Minibinder variants against sarcosine oxidase subunit gamma

The target was sarcosine oxidase subunit gamma from Sphingomonadaceae.

Target sequence: MTFDLSIIRLSVDLARHPELKSPLECCFNIRLPDFGELHGDTSTCLGLRASRCDWLLLGSASEMAGRVSGMRAQLAGAPAIITDVSDSFVAVHNVDSVQLATHSAVLLRGDEARPMQIGQVDVMAFCQRGLVTILIPRSYRGAPCWQDLTHKRQ

Starting binder sequence: SELDDYLWDEAEEVVRQLLKKSNLMKKNFASAREIMKKKVKEKGIEPTEEEFEKLFEENFYMAYYHVRMH

This is the structural model for those sequences.
């Protein structure tokens, strides 16, 4: 709660460059997940697969900055791209999974991540240990539907 | 796999065409499933139902995210 959340998009075609998988996993200390999976933890580095060639890596700003720096040093010139997309998204935490299912027709039950649609806005949602977070494009941060998805915890 | 690569190669254009008609993900998922089943059969690839559904779902959602969130 007191640390800034960093969101990094890792872009790499592992079908064409499978040799990059192990070095990238070492740089971020995470197994790169397949679609629907979550690996790691936001306290260090949480990963989800966003597309065939893209992963979103989430963690503290200081932790992620160090990992990105290490990746650039160790894999200079490799066909793998890091883009800081922290400012492209707003994270909405403590989302009520039942309420989310009402709007999206998707009930997140286990540790998983998947794209979905809420009020015609495309989002990435993930659930870890019963806690649901959605990543909203920042341009839609003011829409009222997000406020109805969360409950204030005492 | 040959099926996984084919589904990925075809999924983006199918998603783009469906989005011209509707932005509803659930509707587009169902339409894309039928379109891709036909394409796979016409290509001569004969997957099991389980293999098709798993790889279709993954490639649809990844293509959808790529088109809509990129």

All structures and binding outcomes here were predicted, and none was checked by experiment.

The first mutant carried p.Arg68Lys, in the binder's third helix, and predicted binding stayed about the same. Arg68 had leaned against target Asp122 and formed a salt bridge with it. Lysine lost the packing but kept the bridge, which may have been enough. The starting design remained the baseline.

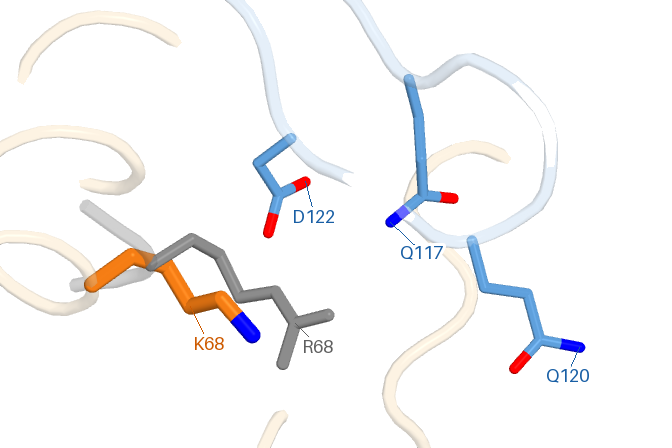
The p.Arg68Lys edit near target Gln117, Gln120 and Asp122, with the old side chain in gray, the new one in orange and target residues in blue. Only one of the repeated predictions is pictured each time, with dashes for its possible hydrogen bonds; only those that persist from model to model count as bonds in the text.

The loop edit p.Leu24Lys was predicted to benefit binding relative to the baseline. Leucine had only grazed target Gln117, and lysine merely brushed Gln117 and Gln120, so the local contacts explained little. Farther off, binder Met69 gained packing with target Met124, and binder His70 a hydrogen bond to target Asp54. This mutant became the baseline.

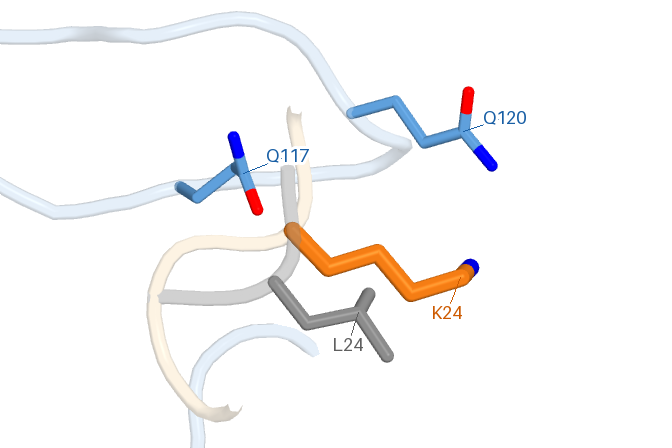
The p.Leu24Lys edit beside target Gln117 and Gln120.

Against that baseline, p.Glu58Met in helix 3 ranked far lower for predicted binding. Glu58 had rested on target Phe35. Methionine would ordinarily suit an aromatic neighbor, but this mutant could not be placed reliably on the target, leaving the cause unclear.

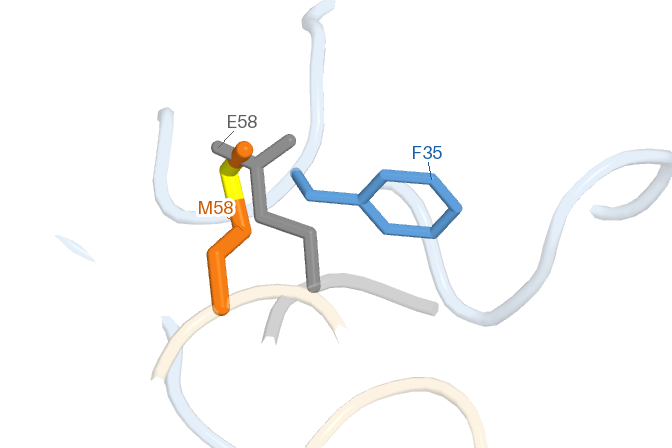
The p.Glu58Met edit next to target Phe35.

For p.Tyr65Thr, also in helix 3, the computed call was far worse. The tyrosine had covered target Ala50, Ser51 and Met124, whereas threonine reached only Ala50. The salt bridge from binder Asp5 to target Arg52 and the hydrogen bond from binder Tyr61 to target Arg114 also disappeared. A short, branched side chain probably left this patch underfilled.

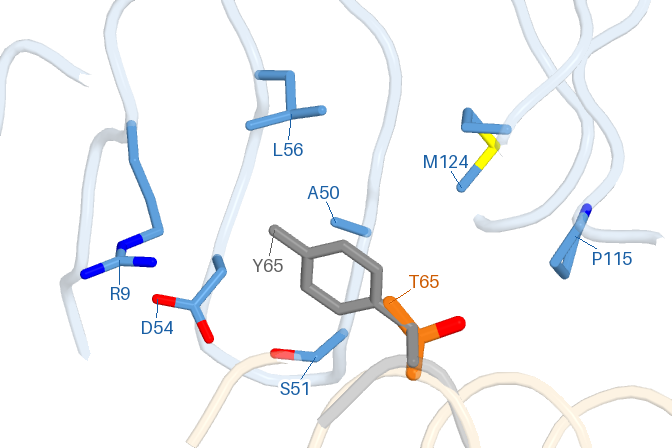
The p.Tyr65Thr edit among target residues including Ala50, Ser51 and Met124.

Next came p.Gln17Glu with p.His66Tyr, a pair that badly hurt predicted binding. Position 17, in helix 1, had no lasting target contact in either form. In helix 3, His66 had skimmed target Ser51 and Asp54, and tyrosine settled against Ser51. Meanwhile, binder Met69 lost target Val123 and Met124, and binder His70 lost its bond to Asp54. The larger ring may have displaced the helix end, though neither edit was tested alone.

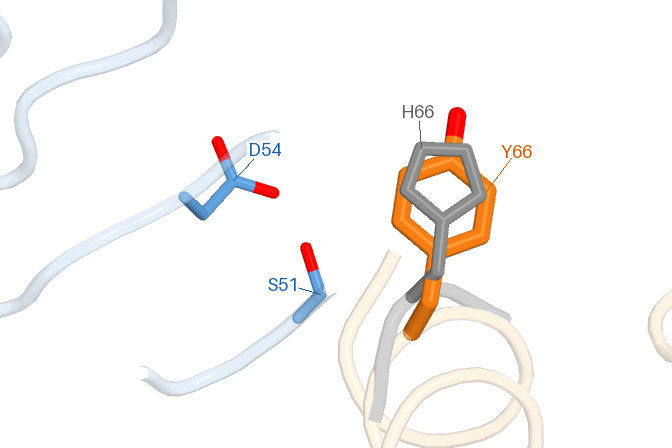
The p.His66Tyr edit beside target Ser51 and Asp54.

In helix 2, p.Met25His was expected to be highly detrimental to binding relative to the baseline. Met25 had lain against target Met116 and Gln117, with a backbone hydrogen bond to the latter. The histidine mutant had no dependable binding pose. A flexible, nonpolar chain plausibly fitted this surface better than a polar ring.

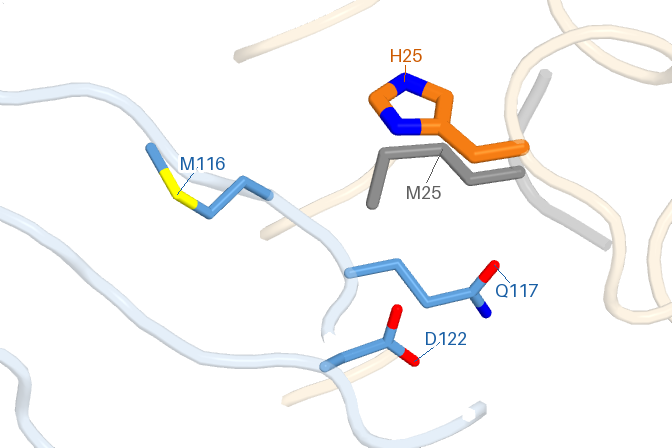
The p.Met25His edit near target Met116, Gln117 and Asp122.

Compared with the baseline, the helix 3 mutant combining p.Met62Trp and p.Arg68Asn ranked far lower for modelled binding. Met62 had contacted target Phe35 and Ser51, while Arg68 had paired with target Asp122. The mutant's placement was uncertain, so crowding at 62, loss of charge at 68 or both could have been responsible.

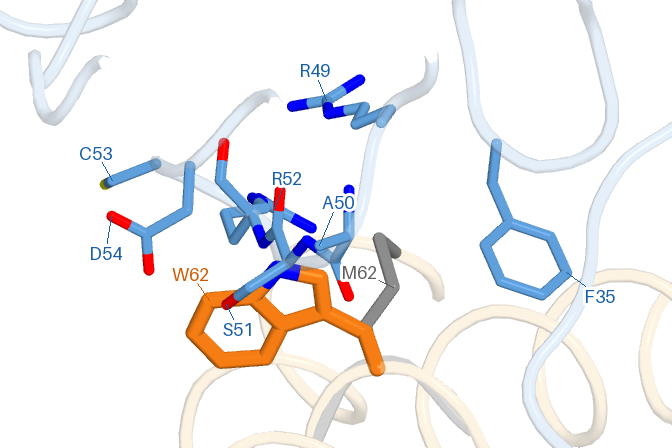
The p.Met62Trp edit, with the mutant overlaid on the earlier design's pose, near target Phe35 and the stretch from Arg49 to Asp54.

The prediction for the loop edit p.Asn23Trp came out far worse. Tryptophan kept the backbone hydrogen bond to target Gln117 and added packing against Gln117, Gly119 and Gln120, but binder Met69 came away from target Val123 and Met124. Accommodating the ring may have shifted the binder at the expense of helix 3.

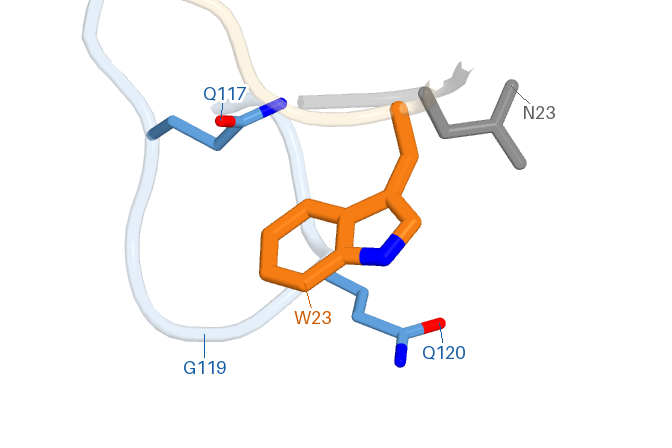
The p.Asn23Trp edit alongside target Gln117, Gly119 and Gln120.

Then there was p.Tyr64Ala in helix 3, which sharply weakened predicted binding. The tyrosine had lain against target Asp122, and without its ring no convincing arrangement of the complex emerged. That suggested a large side chain here helped to seat the helix.

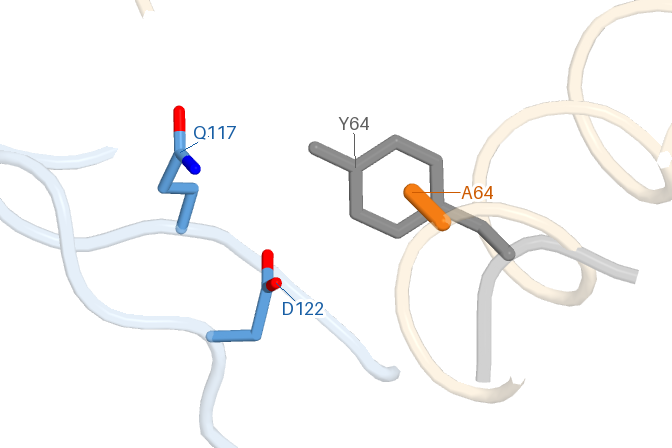
The p.Tyr64Ala edit near target Gln117 and Asp122.

Together, p.Lys26Ala and p.Tyr65Trp were predicted to be beneficial for binding relative to the baseline. Lys26, in helix 2, had scarcely reached target Ala105, and alanine made no persistent contact. Trp65 kept target Ala50 and Met124, gave up Ser51, and added Phe89, Pro115 and Val123. Binder Asn59 gained a hydrogen bond to target Arg52, and binder Met62 a backbone hydrogen bond to target Ser51, although binder Met69 and His70 lost some packing. The broad indole plausibly suited this hydrophobic patch, but its effect could not be separated from that of Ala26. Both edits entered the baseline.

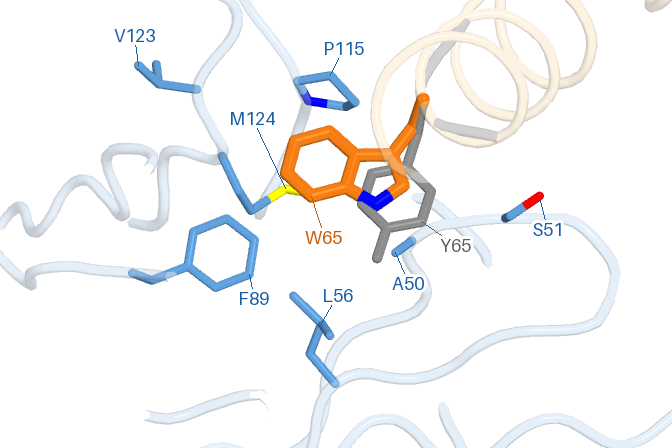
The p.Tyr65Trp edit among target residues including Ala50, Phe89, Pro115, Val123 and Met124.

Set against the updated baseline, p.Tyr64Trp ranked higher for predicted binding. Tryptophan preserved the packing against target Asp122 and added a hydrogen bond to it, presumably through the indole NH. Binder Met25 also gained contact with target Pro115, and binder Arg68 with Asp122. Taken with the alanine result, this suggested a preference for a large ring that could donate a hydrogen bond. The edit was carried forward.

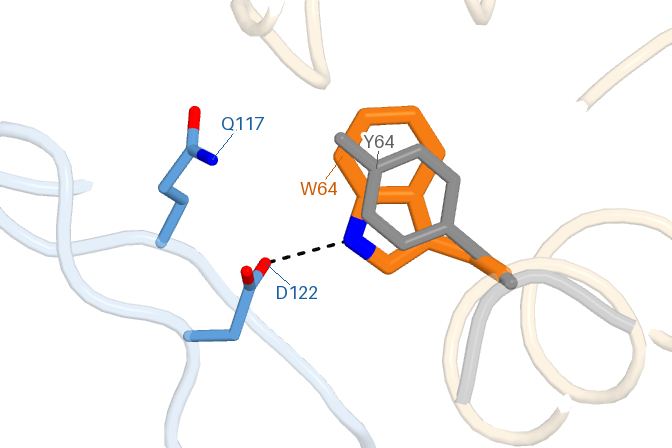
The p.Tyr64Trp edit beside target Gln117 and Asp122.

For p.Met25Trp with p.Glu58Met, the computed verdict was far worse. Met25 had engaged target Pro115, Met116 and Gln117, but tryptophan only grazed Gln117 and lost the backbone hydrogen bond. Met58 still lay on target Phe35. The contacts pointed toward position 25, yet p.Glu58Met had already fared badly alone, so either edit could have contributed.

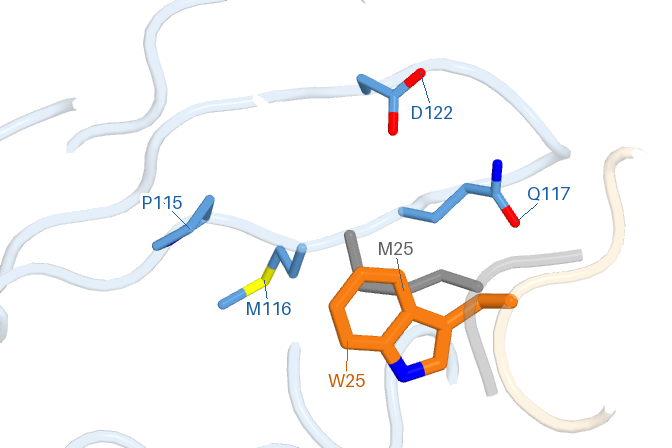
The p.Met25Trp edit near target Pro115, Met116, Gln117 and Asp122.

Next was p.His70Trp at the binder's C terminus, which left predicted binding essentially unchanged. A hydrogen bond to target Asp54 gave way to packing against target Arg9, Asp54 and Leu56, while binder Met62 lost its backbone bond to target Ser51. The gains and losses may have cancelled, and the baseline kept histidine.

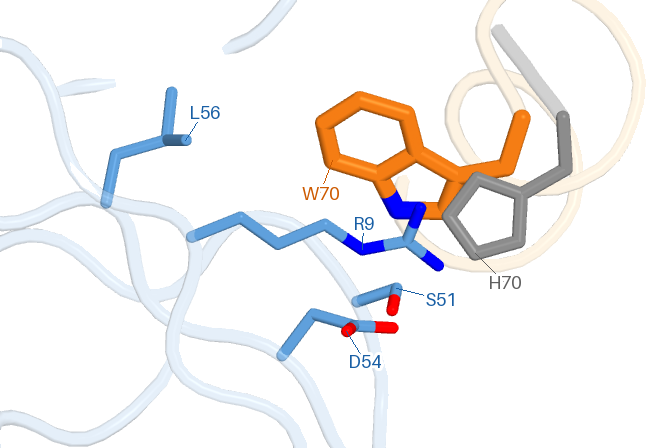
The p.His70Trp edit near target Arg9, Ser51, Asp54 and Leu56.

Relative to the baseline, p.Met62Glu was expected to be detrimental to binding. Glutamate kept contact with target Phe35 and Ser51, reached Arg52 and formed a salt bridge with Arg49. However, the backbone bond to Ser51 vanished, as did the bond from binder Asn59 to Arg52. The new ion pair perhaps failed to repay the cost of partly burying a charge beside Phe35.

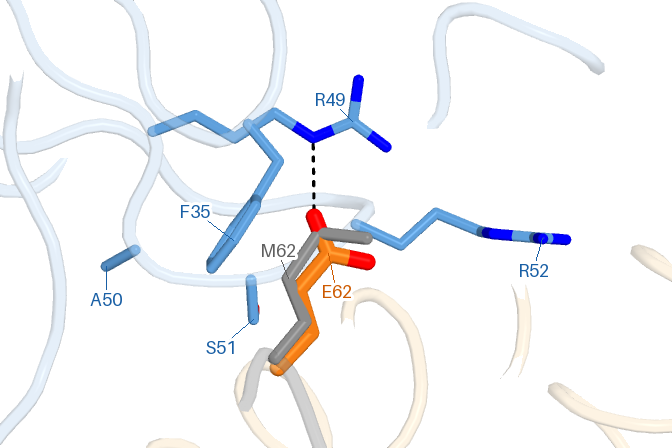
The p.Met62Glu edit among target Phe35, Arg49, Ala50, Ser51 and Arg52.

Benchmarked against the same baseline, p.Met62Glu with p.Arg68Val ranked lower for computed binding. Glu62 made the same contacts as before, and Val68 touched target Asp122 without arginine's salt bridge. The setback was broadly like that of p.Met62Glu alone, hinting that the bridge at 68 was not a main anchor.

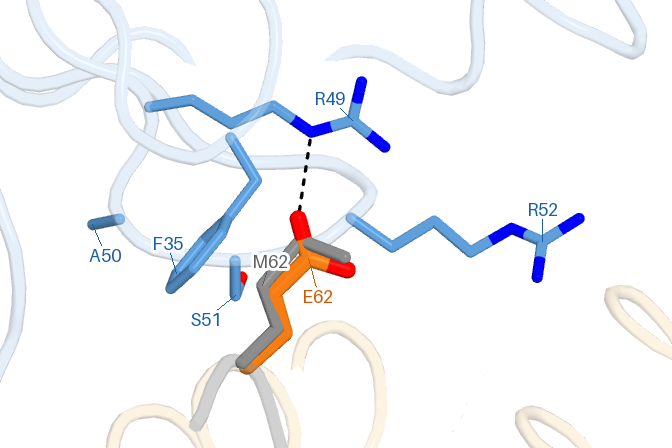
The p.Met62Glu edit in the double mutant, with target Phe35 and Arg49 through Arg52.

On p.Tyr61Asp with p.His70Asn, the predicted call was far worse. Tyr61, in helix 3, had contacted target Phe35, Arg114 and Pro115 and hydrogen-bonded to Arg114. Aspartate kept Phe35 and Pro115 and met Arg114 through a salt bridge, while Asn70 bonded to target Arg9 in place of Asp54. Binder Lys27 picked up target Gln117, but binder Asn23 lost its bond there, and binder Met25 left target Pro115 and Met116. That rearrangement may have been the cost, though it could not be assigned to one edit.

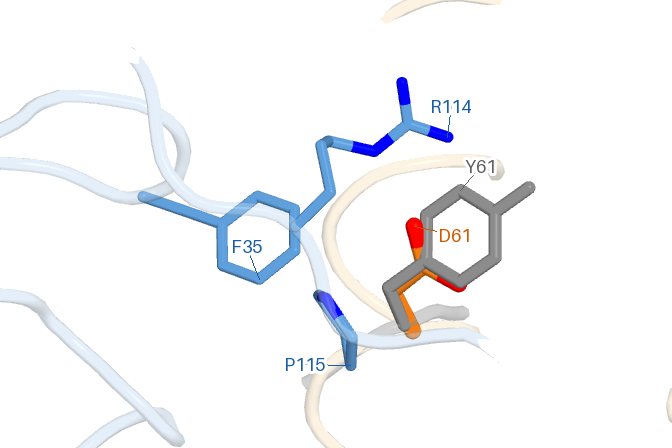
The p.Tyr61Asp edit beside target Phe35, Arg114 and Pro115.

Then came p.Asn59Glu with p.Tyr61Trp, both in helix 3, which greatly harmed predicted binding. Glu59 turned a hydrogen bond with target Arg52 into a salt bridge. Trp61 kept tyrosine's packing partners but lost the hydrogen bond to target Arg114. Binder Met25 also lost target Pro115, and binder Met62 its backbone bond to target Ser51. The tyrosine hydroxyl may have mattered, but no mutant isolated it.

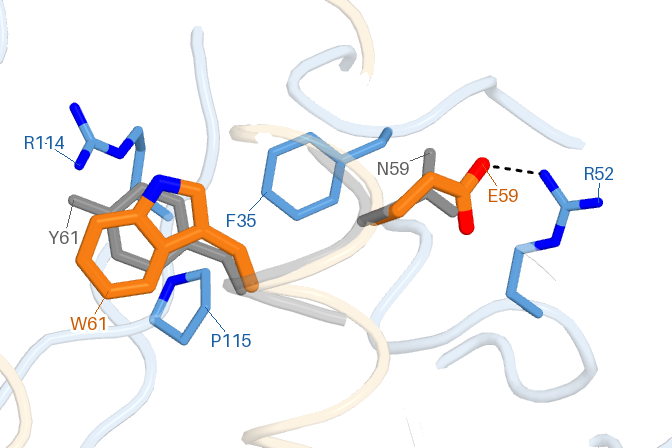
The p.Tyr61Trp and p.Asn59Glu edits with target Phe35, Arg52, Arg114 and Pro115.

The best design overall carried p.Leu24Lys, p.Lys26Ala, p.Tyr64Trp and p.Tyr65Trp. It ranked far above the start for predicted binding, and its interface was modelled with confidence.

Final binder sequence: SELDDYLWDEAEEVVRQLLKKSNKMAKNFASAREIMKKKVKEKGIEPTEEEFEKLFEENFYMAWWHVRMH

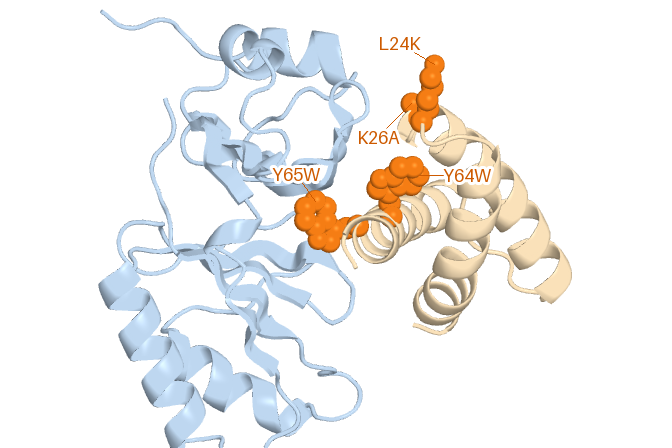
The whole final complex, with the target in pale blue, the binder in pale orange and side chains that differ from the start as orange spheres.

The predictions favored a binder anchored by aromatic residues on helix 3. Trp65 covered the target's hydrophobic patch of Ala50, Phe89, Pro115, Val123 and Met124, Trp64 packed and hydrogen-bonded at target Asp122, and Tyr61 spanned target Phe35, Arg114 and Pro115. Flexible, nonpolar methionine was preferred at binder position 25, against target Pro115 through Gln117, and at 62, against target Phe35 and Ser51. Around this core, the favored binder had Asn23 and Lys24 in the loop and Glu58 beside target Phe35, while its Asp4, Asp5, Trp8 and Asn59 engaged target Arg52. Binder positions 68 and 70 were more forgiving, accepting lysine and tryptophan respectively.

The predictions argued against small side chains at binder positions 64 and 65, rings at 23 and 25, methionine at 58 and glutamate at 62. Replacing Tyr61 or enlarging residues 62 or 66 also looked risky, though only from paired edits. Extra packing or a new salt bridge often brought no predicted benefit when established contacts elsewhere were lost.